Designing a minibinder against a bacterial ATPase domain

The surface this binder covers is built largely from helices, with nonpolar side chains lying beside a pair of glutamates and a loop running alongside. It belongs to a bacterial ATP-binding region ATPase domain protein, and the binder is a helical miniprotein of 68 residues.

Target sequence: MSVDTFRVAARVERLAEAIAFVEDKATHFGLGPNKRFGLTLALEEAFVNICHHAYPDGQGEAELACDGDGDAFVLEIVDSGVPFDLLSLPEPDRASNISERAVGGLGVHFIRTFADSVRYHREGGRNILRITFNRG

Starting binder sequence: QNLRALFSERDVARFERLGRMFHDAGYLDPDNPDFVQAKNALTAGRTDEYTEAKRRLRDELIAEVRAQ

Co-folded model of the target and the binder:
Amino acid sequence: MSVDTFRVAARVERLAEAIAFVEDKATHFGLGPNKRFGLTLALEEAFVNICHHAYPDGQGEAELACDGDGDAFVLEIVDSGVPFDLLSLPEPDRASNISERAVGGLGVHFIRTFADSVRYHREGGRNILRITFNRG
Amino acid sequence: QNLRALFSERDVARFERLGRMFHDAGYLDPDNPDFVQAKNALTAGRTDEYTEAKRRLRDELIAEVRAQ
């Protein structure tokens, strides 16, 4: 068990590098193929969201941390951008923002459906998304 | 202005990337009618049509992943 980290510029063209890092760790952990697909999908949605929303000035980084904890593979995706809870995107708001939310949220729905656990919190100026996949 | 353009282009790009991921994994035929309809509706800004096609596609993809 070790925590491996990967820091990368928050730019969509760097997504392939992020996927390669996480896929390598998930494979060594022994995550099954459907769980690895769900993991990669979650990573893409979260990373692309950071690229588009976290840094309005277009500059910043994402940090990916992978850890195996018993029967669980844990991915943390961290940025230091503006506060943004990815998990709130798919919920329609009856009062406002309904058209914007009606266009988005499909990826977040898949994250919630395929991951065993997903949590967001904001701490010390950082957005932290933690996504857990149980082995099997 | 730039935000409005980014939402349209980003939404289409994100939708296409999701479709490619499912396709490459063997869960989605790129000629799937709901996928094609959702992509065209999103590109054209037809929100109601996109929402309905997206909902159908979402349910199909979840079922496909779970079946394999």
């Amino acid at each position: 068990m070790s925590v491996d980290t990967f820091r990368v510029a928050a730019r969509v063209e760097r997504l392939a590098e992020a996927i390669a890092f996480v896929e390598d760790k998930a494979t060594h952990f022994g995550l099954g193929p459907n769980k690895r697909f769900g993991l990669t999908l979650a990573l893409e949605e979260a990373f692309v969201n950071i690229c588009h929303h976290a840094y309005p000035d277009g500059q910043g980084e994402a940090e990916l941390a992978c850890d195996g904890d018993g029967d669980a593979f844990v991915l943390e995706i961290v940025d230091s951008g503006v506060p943004f809870d990815l998990l709130s995107l798919p919920e329609p708001d009856r009062a406002s923002n309904i058209s914007e939310r009606a266009v988005g949220g499909l990826g977040v729905h898949f994250i919630r459906t395929f991951a065993d656990s997903v949590r967001y919190h904001r701490e010390g100026g950082r957005n932290i998304l933690r996504i857990t996949f149980n082995r099997g | 202005q730039n935000l409005r353009a980014l939402f349209s282009e980003r939404d289409v790009a994100r939708f296409e990337r999701l479709g490619r991921m499912f396709h490459d994994a063997g869960y989605l035929d790129p000629d799937n009618p709901d996928f094609v309809q959702a992509k065209n509706a999103l590109t054209a800004g037809r929100t109601d049509e996109y929402t309905e096609a997206k909902r159908r596609l979402r349910d199909e993809l979840i079922a496909e992943v779970r079946a394999q």

Every structure and every effect on binding described here is a computed estimate, and none has been measured. Each variant is compared with the template, meaning the best design up to that point. Mutations are always in the binder.

1. Q: The binder's Tyr27, in a loop, hydrogen-bonds to the target's Asn34 and rests against Phe37. In which direction does Tyr27Thr move predicted binding? A: Downward. The variant cannot be placed on the target with confidence, so its contacts are unknown. Threonine keeps a hydroxyl, but is probably too short to replace a ring that covers Phe37 while reaching Asn34. Tyr27 stays.

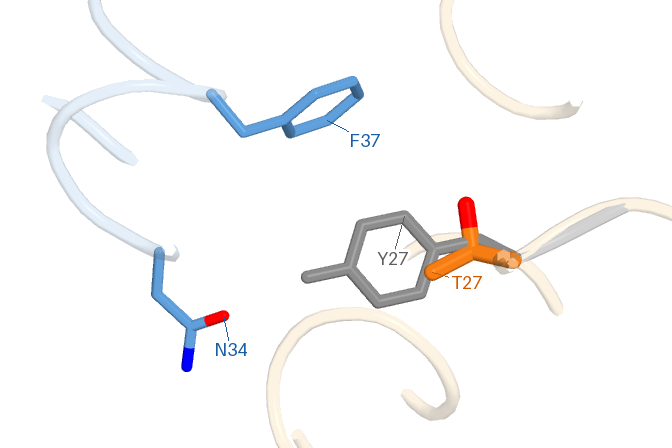
Tyr27Thr beside the target's Asn34 and Phe37, with the old side chain gray, the new one orange and target residues blue. Only one of the repeated predictions is pictured each time, with dashes for its possible hydrogen bonds; a bond that most other predictions lack is treated as absent in the text.

2. Q: Arg58, on the binder's third helix, lies against the target's Leu106, His109 and Phe110. Does predicted binding rise after Arg58Lys? A: Yes, it rises. Lysine touches the same residues, so the contacts alone do not explain the gain. Its slimmer, flexible chain may fit this mostly nonpolar patch more easily than arginine's broad tip. Lys58 enters the template.

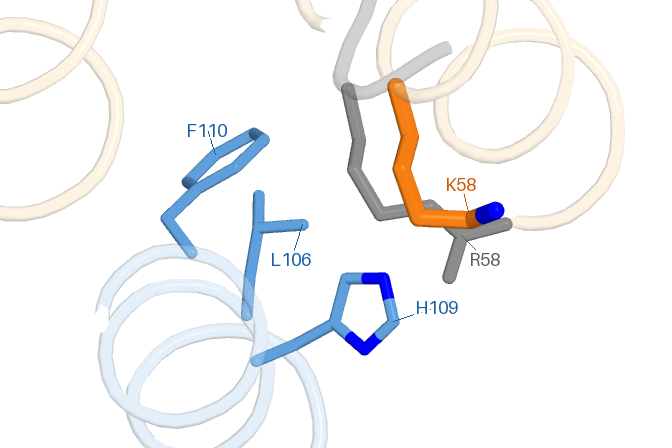
Arg58Lys with the target's Leu106, His109 and Phe110.

3. Q: Phe15, on the binder's first helix, presses against the target's Leu106. How is modelled binding affected by Phe15Ile? A: Negatively, and by a wide margin. Isoleucine makes no lasting contact with the target, and the binder shifts position. Being nonpolar is apparently not enough here, as the shorter, branched side chain seems to lack the ring's reach. The template keeps Phe15.

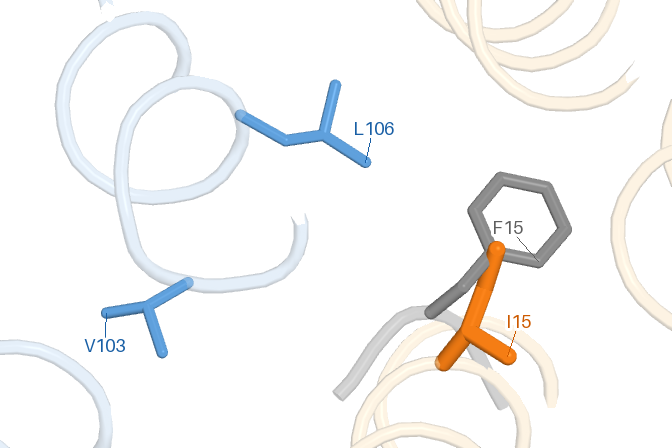
Phe15Ile with the target's Val103 and Leu106.

4. Q: Asp11, on the binder's first helix, hydrogen-bonds to the backbone of the target's Glu100. Is Asp11Ile predicted to compromise recognition of the target? A: Yes, severely. Isoleucine settles against the target's Ile98 and Ser99, and contacts form elsewhere, including a salt bridge from the binder's Arg14 to Glu100. However, the binder's Lys58 leaves Phe110 and its Ile62 leaves Thr113. The new contacts probably cannot repay the lost hydrogen bond and the looser third helix. Asp11 is retained.

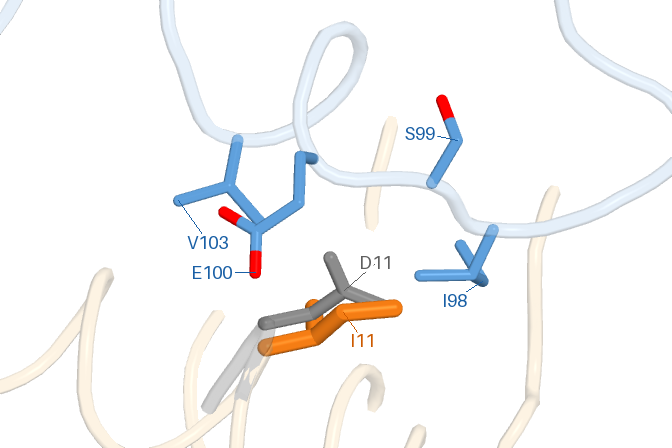
Asp11Ile with the target's Ile98, Ser99, Glu100 and Val103, the old binder laid onto the new pose.

5. Q: The binder's Tyr27 still pairs with the target's Asn34 and leans on Phe37. Is the Tyr27Asp variant worth synthesizing if the goal is tighter binding? A: No, it is predicted to bind far worse. As with threonine, no reliable placement emerges. Both replacements remove the aromatic ring, which is the likely common cause, and aspartate would also bring a charge near Phe37. The template is unchanged.

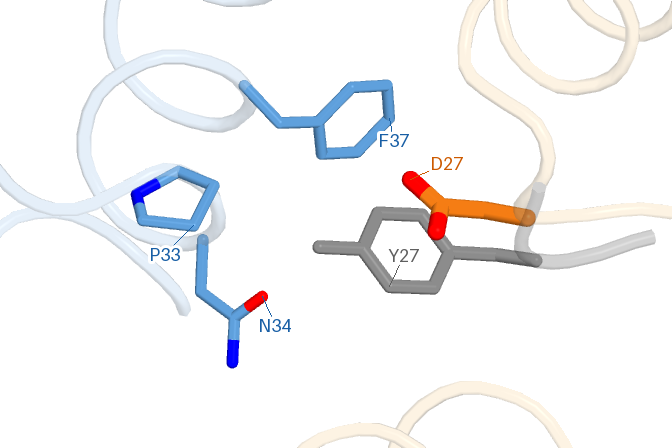
Tyr27Asp with the target's Pro33, Asn34 and Phe37, the variant laid onto the earlier design's pose.

6. Q: Phe22, on the binder's first helix, nestles among the target's Phe37, Leu41, Phe110 and Phe114. What is Phe22Leu likely to do to binding? A: Diminish it greatly, according to the prediction, which leaves the binder's position uncertain. Leucine is nonpolar too, but smaller and not flat. It presumably underfills a hollow whose aromatic lining suits another ring. Phe22 remains.

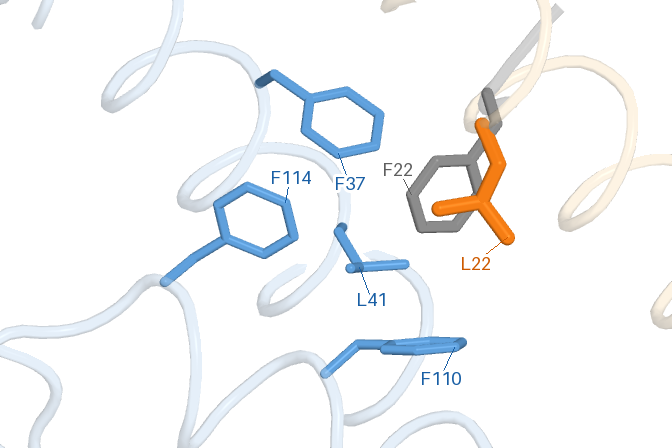
Phe22Leu with the target's Phe37, Leu41, Phe110 and Phe114.

7. Q: Lys54, on the binder's third helix, rests on the target's Leu106. Which way does computed binding go for the Lys54Gln variant? A: Upward. Glutamine only grazes the target's Pro92 and Leu106, so tighter packing is an unlikely explanation. A neutral amide may simply be cheaper than a charge to hold near these nonpolar residues. Gln54 joins Lys58 in the template.

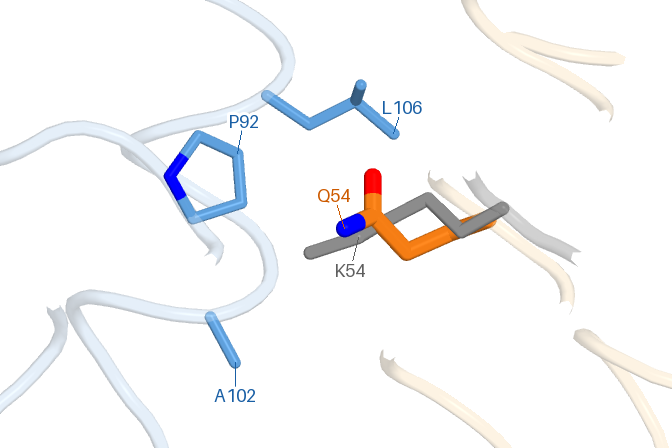
Lys54Gln with the target's Pro92, Ala102 and Leu106.

8. Q: Leu18, on the binder's first helix, sits against the target's Leu41 and Leu106. Is binding expected to rise after Leu18Glu? A: No, it falls steeply. Glutamate keeps those neighbors, also touches Glu44 and Gly105, and hydrogen-bonds to the backbone of Leu106. Yet it puts a charge between nonpolar side chains, close to the like charges of the target's Glu44 and Glu45. Stripping water from that charge, together with the repulsion, probably outweighs the added contacts. Leu18 stays.

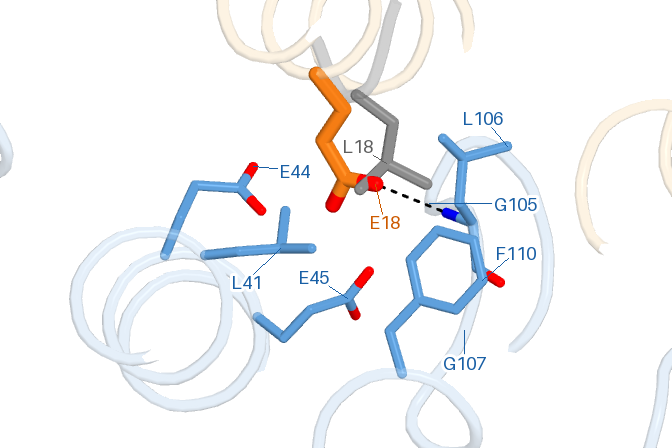
Leu18Glu with the target's Leu41, Glu44, Glu45, Gly105, Leu106, Gly107 and Phe110.

9. Q: Ile62, on the binder's third helix, meets the target's Phe110, Thr113 and Phe114. How does predicted binding respond to Ile62Val? A: It hardly changes. Valine reaches the same residues, and the backbone of the binder's Gln68 gains a hydrogen bond to the target's Asn34. This spot seems to accept either branched, nonpolar side chain. With no clear gain, the template keeps Ile62.

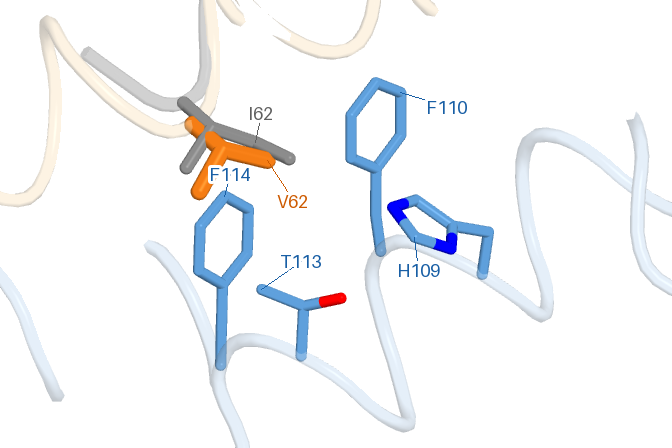
Ile62Val with the target's His109, Phe110, Thr113 and Phe114.

10. Q: In the present template, the binder's Phe15 contacts the target's Val103 as well as Leu106. Does Phe15Tyr compromise recognition in the model? A: Yes, recognition suffers. Tyrosine stays on Leu106 but loses Val103. The only chemical difference is a hydroxyl, which may be unwelcome in these nonpolar surroundings and finds no hydrogen-bond partner on the target. Phe15 is kept.

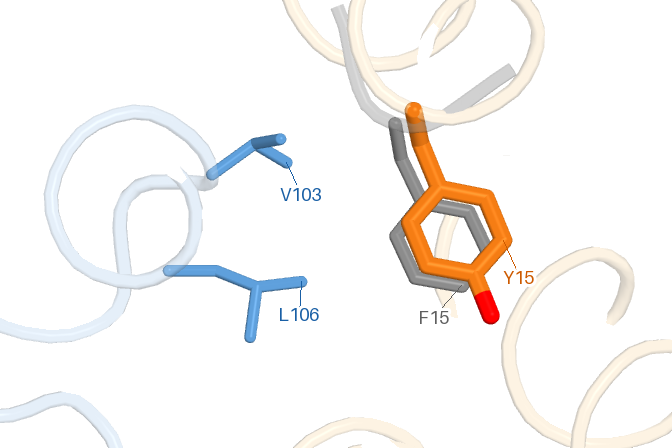
Phe15Tyr with the target's Val103 and Leu106.

11. Q: Leu42, on the binder's second helix, touches the target's Val103. Would the Leu42Ala variant be worth making for tighter binding? A: No, its expected binding is much weaker. Alanine has no stable contact with the target, the binder shifts, and its Leu18 comes away from the target's Leu41. Leucine's bulk probably both covers Val103 and braces the binder's helices against one another. Leu42 remains in place.

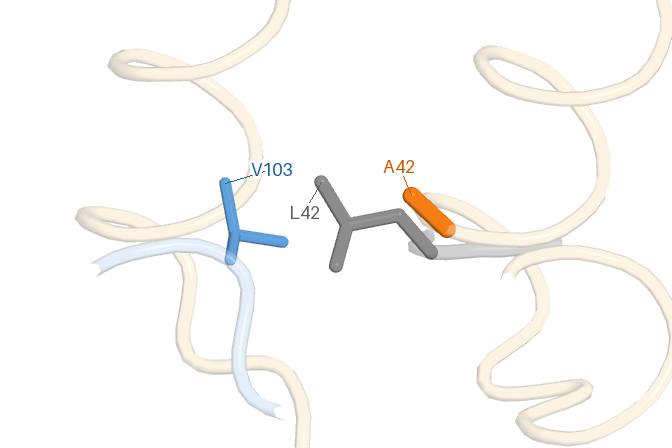
Leu42Ala with the target's Val103.

12. Q: Arg14, on the binder's first helix, forms a salt bridge with the target's Glu45 and lies against Val103. What is Arg14His likely to do to modelled binding? A: Enhance it. Histidine hydrogen-bonds to Glu45 and packs against both it and Val103. The binder's Thr51 also meets the target's Arg94, and Gln54 hydrogen-bonds to the backbone of Pro92, while the binder's Phe7, Leu18 and Met21 lose touch with Ser99, Leu41 and Thr40, respectively. A compact ring may satisfy Glu45 while letting the third helix settle against the target's loop. His14 is carried forward.

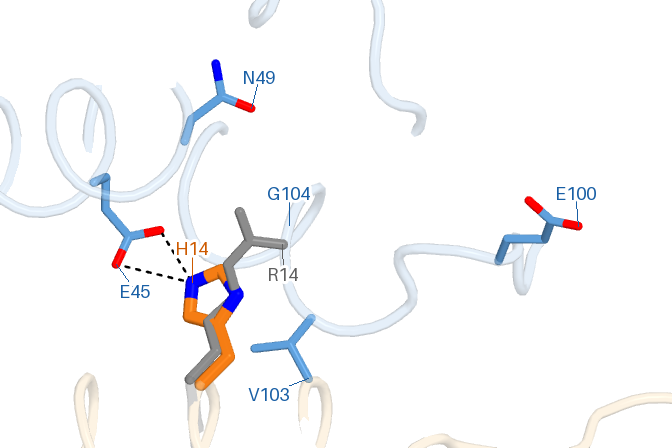
Arg14His with the target's Glu45, Asn49, Glu100, Val103 and Gly104.

13. Q: With His14 now beside it, the binder's Phe15 still rests on the target's Val103 and Leu106. In which direction does Phe15Tyr take predicted binding in this setting? A: Downward again. This time tyrosine keeps both neighbors, so losing Val103 cannot be the whole explanation. Instead, the binder's Tyr50 parts from the target's Ile98, and its Thr51 from Arg94. The hydroxyl seems hard to accommodate without disturbing the fit somewhere. The template holds on to Phe15.

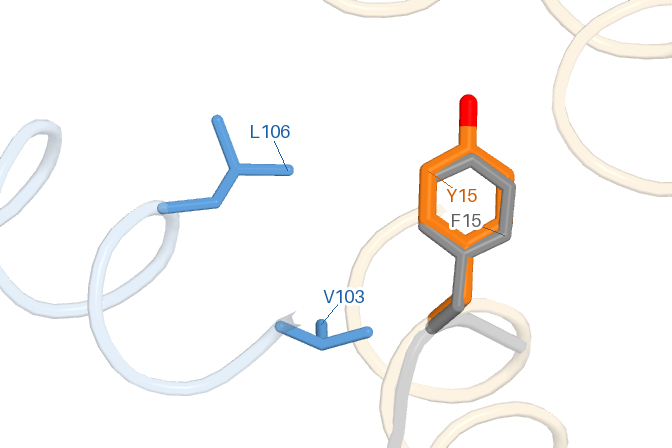
Phe15Tyr in the His14 template, with the target's Val103 and Leu106.

14. Q: Arg10, on the binder's first helix, lies along the target's His52. Does computed binding rise after Arg10Val? A: No, it falls. Valine merely brushes His52. The binder's Phe7 also loses the target's Ile98 and Ala102, and its Thr47 loses Ile98. Arginine's length probably lets it cover the histidine ring and steady this end of the interface. Arg10 stays.

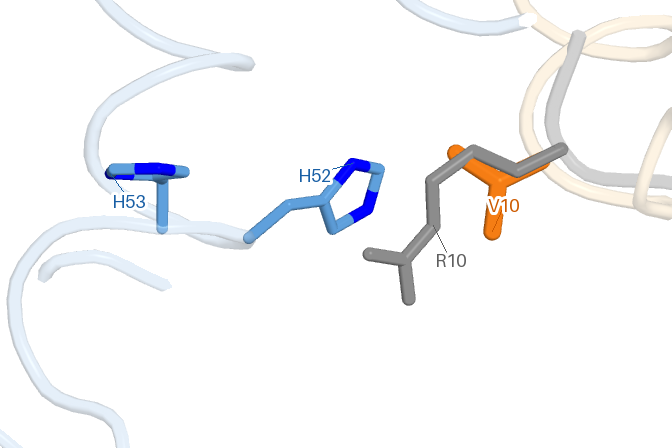
Arg10Val with the target's His52 and His53.

15. Q: Leu61, on the binder's third helix, makes only glancing contact with the target's Phe110. How is predicted binding affected by Leu61Gly? A: Very negatively. Glycine holds no contact with the target. The binder's Met21 and Ile62 pick up Thr40 and His109, but its Arg17, Leu18 and Tyr50 lose Val48, Glu45 and Ile98, respectively. So light a contact hardly explains so large a drop. More likely, glycine weakens the helix and removes packing within the binder. Leu61 is retained.

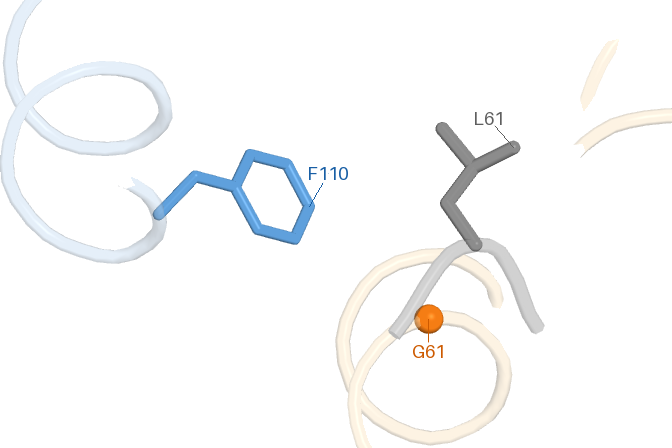
Leu61Gly with the target's Phe110.

16. Q: The binder's Phe15 continues to cover the target's Val103 and Leu106. Is Phe15Ala expected to compromise recognition? A: Yes, badly. Alanine no longer engages the target. The binder's Tyr50 and Gln54 move onto Val103 and Leu106, while its Phe7 loses Ile98 and Ala102 and its Arg17 loses Val48. As with isoleucine, a side chain lacking the ring seems unable to fill the space, and the neighbors do not make up for it. Phe15 stays.

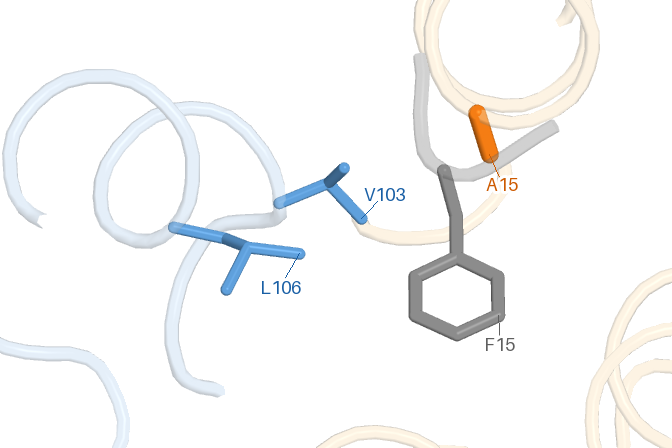
Phe15Ala with the target's Val103 and Leu106.

17. Q: The binder's Leu18 now sits against the target's Glu45 and Leu106. Is the Leu18Arg variant worth synthesizing in pursuit of tighter binding? A: No, the prediction is much worse. Arginine forms a salt bridge with Glu45, hydrogen-bonds to the backbone of Val103, and touches Leu106 and Phe110. But the binder's Phe15 loses Val103 and Leu106, and His14 no longer packs against Glu45. Since glutamate also does poorly, the position probably disfavors either charge, and arginine's bulk may crowd its neighbors. Leu18 is kept.

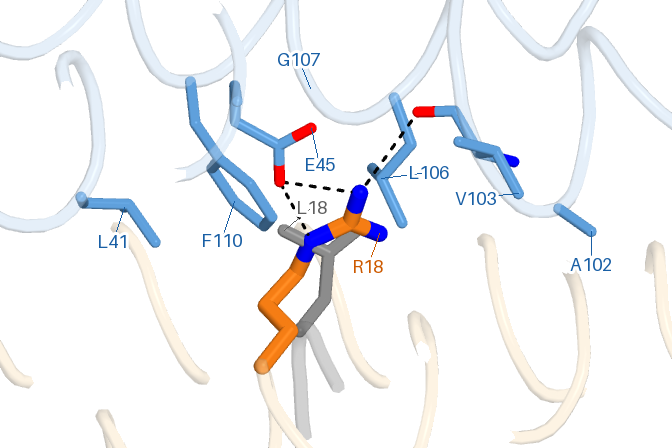
Leu18Arg with the target's Leu41, Glu45, Ala102, Val103, Leu106, Gly107 and Phe110.

The best design overall carries Arg14His, Lys54Gln and Arg58Lys. It is predicted to bind far better than the starting design, and its interface is modelled with confidence.

Final binder sequence: QNLRALFSERDVAHFERLGRMFHDAGYLDPDNPDFVQAKNALTAGRTDEYTEAQRRLKDELIAEVRAQ

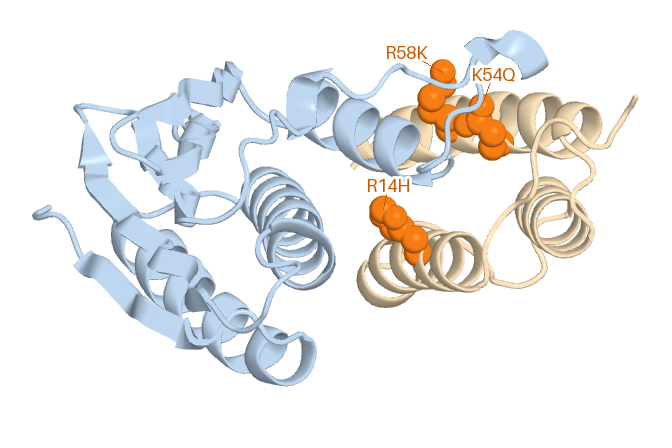
The whole final complex, with the target pale blue, the binder pale orange and the side chains that differ from the start as orange spheres.

What does this target want from a binder? The predictions favor large nonpolar side chains at the center of the interface. The binder's Phe22 fills the hollow formed by the target's Phe37, Leu41, Phe110 and Phe114. Phe15, with no added hydroxyl, covers Val103 and Leu106, flanked by Leu18 on Leu106 and Leu42 on Val103. Tyr27 offers a ring to Phe37 and a hydrogen bond to Asn34. Position 62 accepts isoleucine or valine, while Leu61 probably matters mainly to the binder's own structure.

Around that center, the predictions favor well-fitted polar residues on the binder: histidine at 14 for the target's Glu45, glutamine at 54 for the backbone of Pro92, lysine at 58 across Leu106, His109 and Phe110, and arginine at 10 along His52. Aspartate is preferred to isoleucine at 11. They disfavor shrinking the aromatic residues, trimming Leu42, putting glycine at 61, and placing either charge at 18, even when the charged side chain gains a hydrogen bond or salt bridge of its own.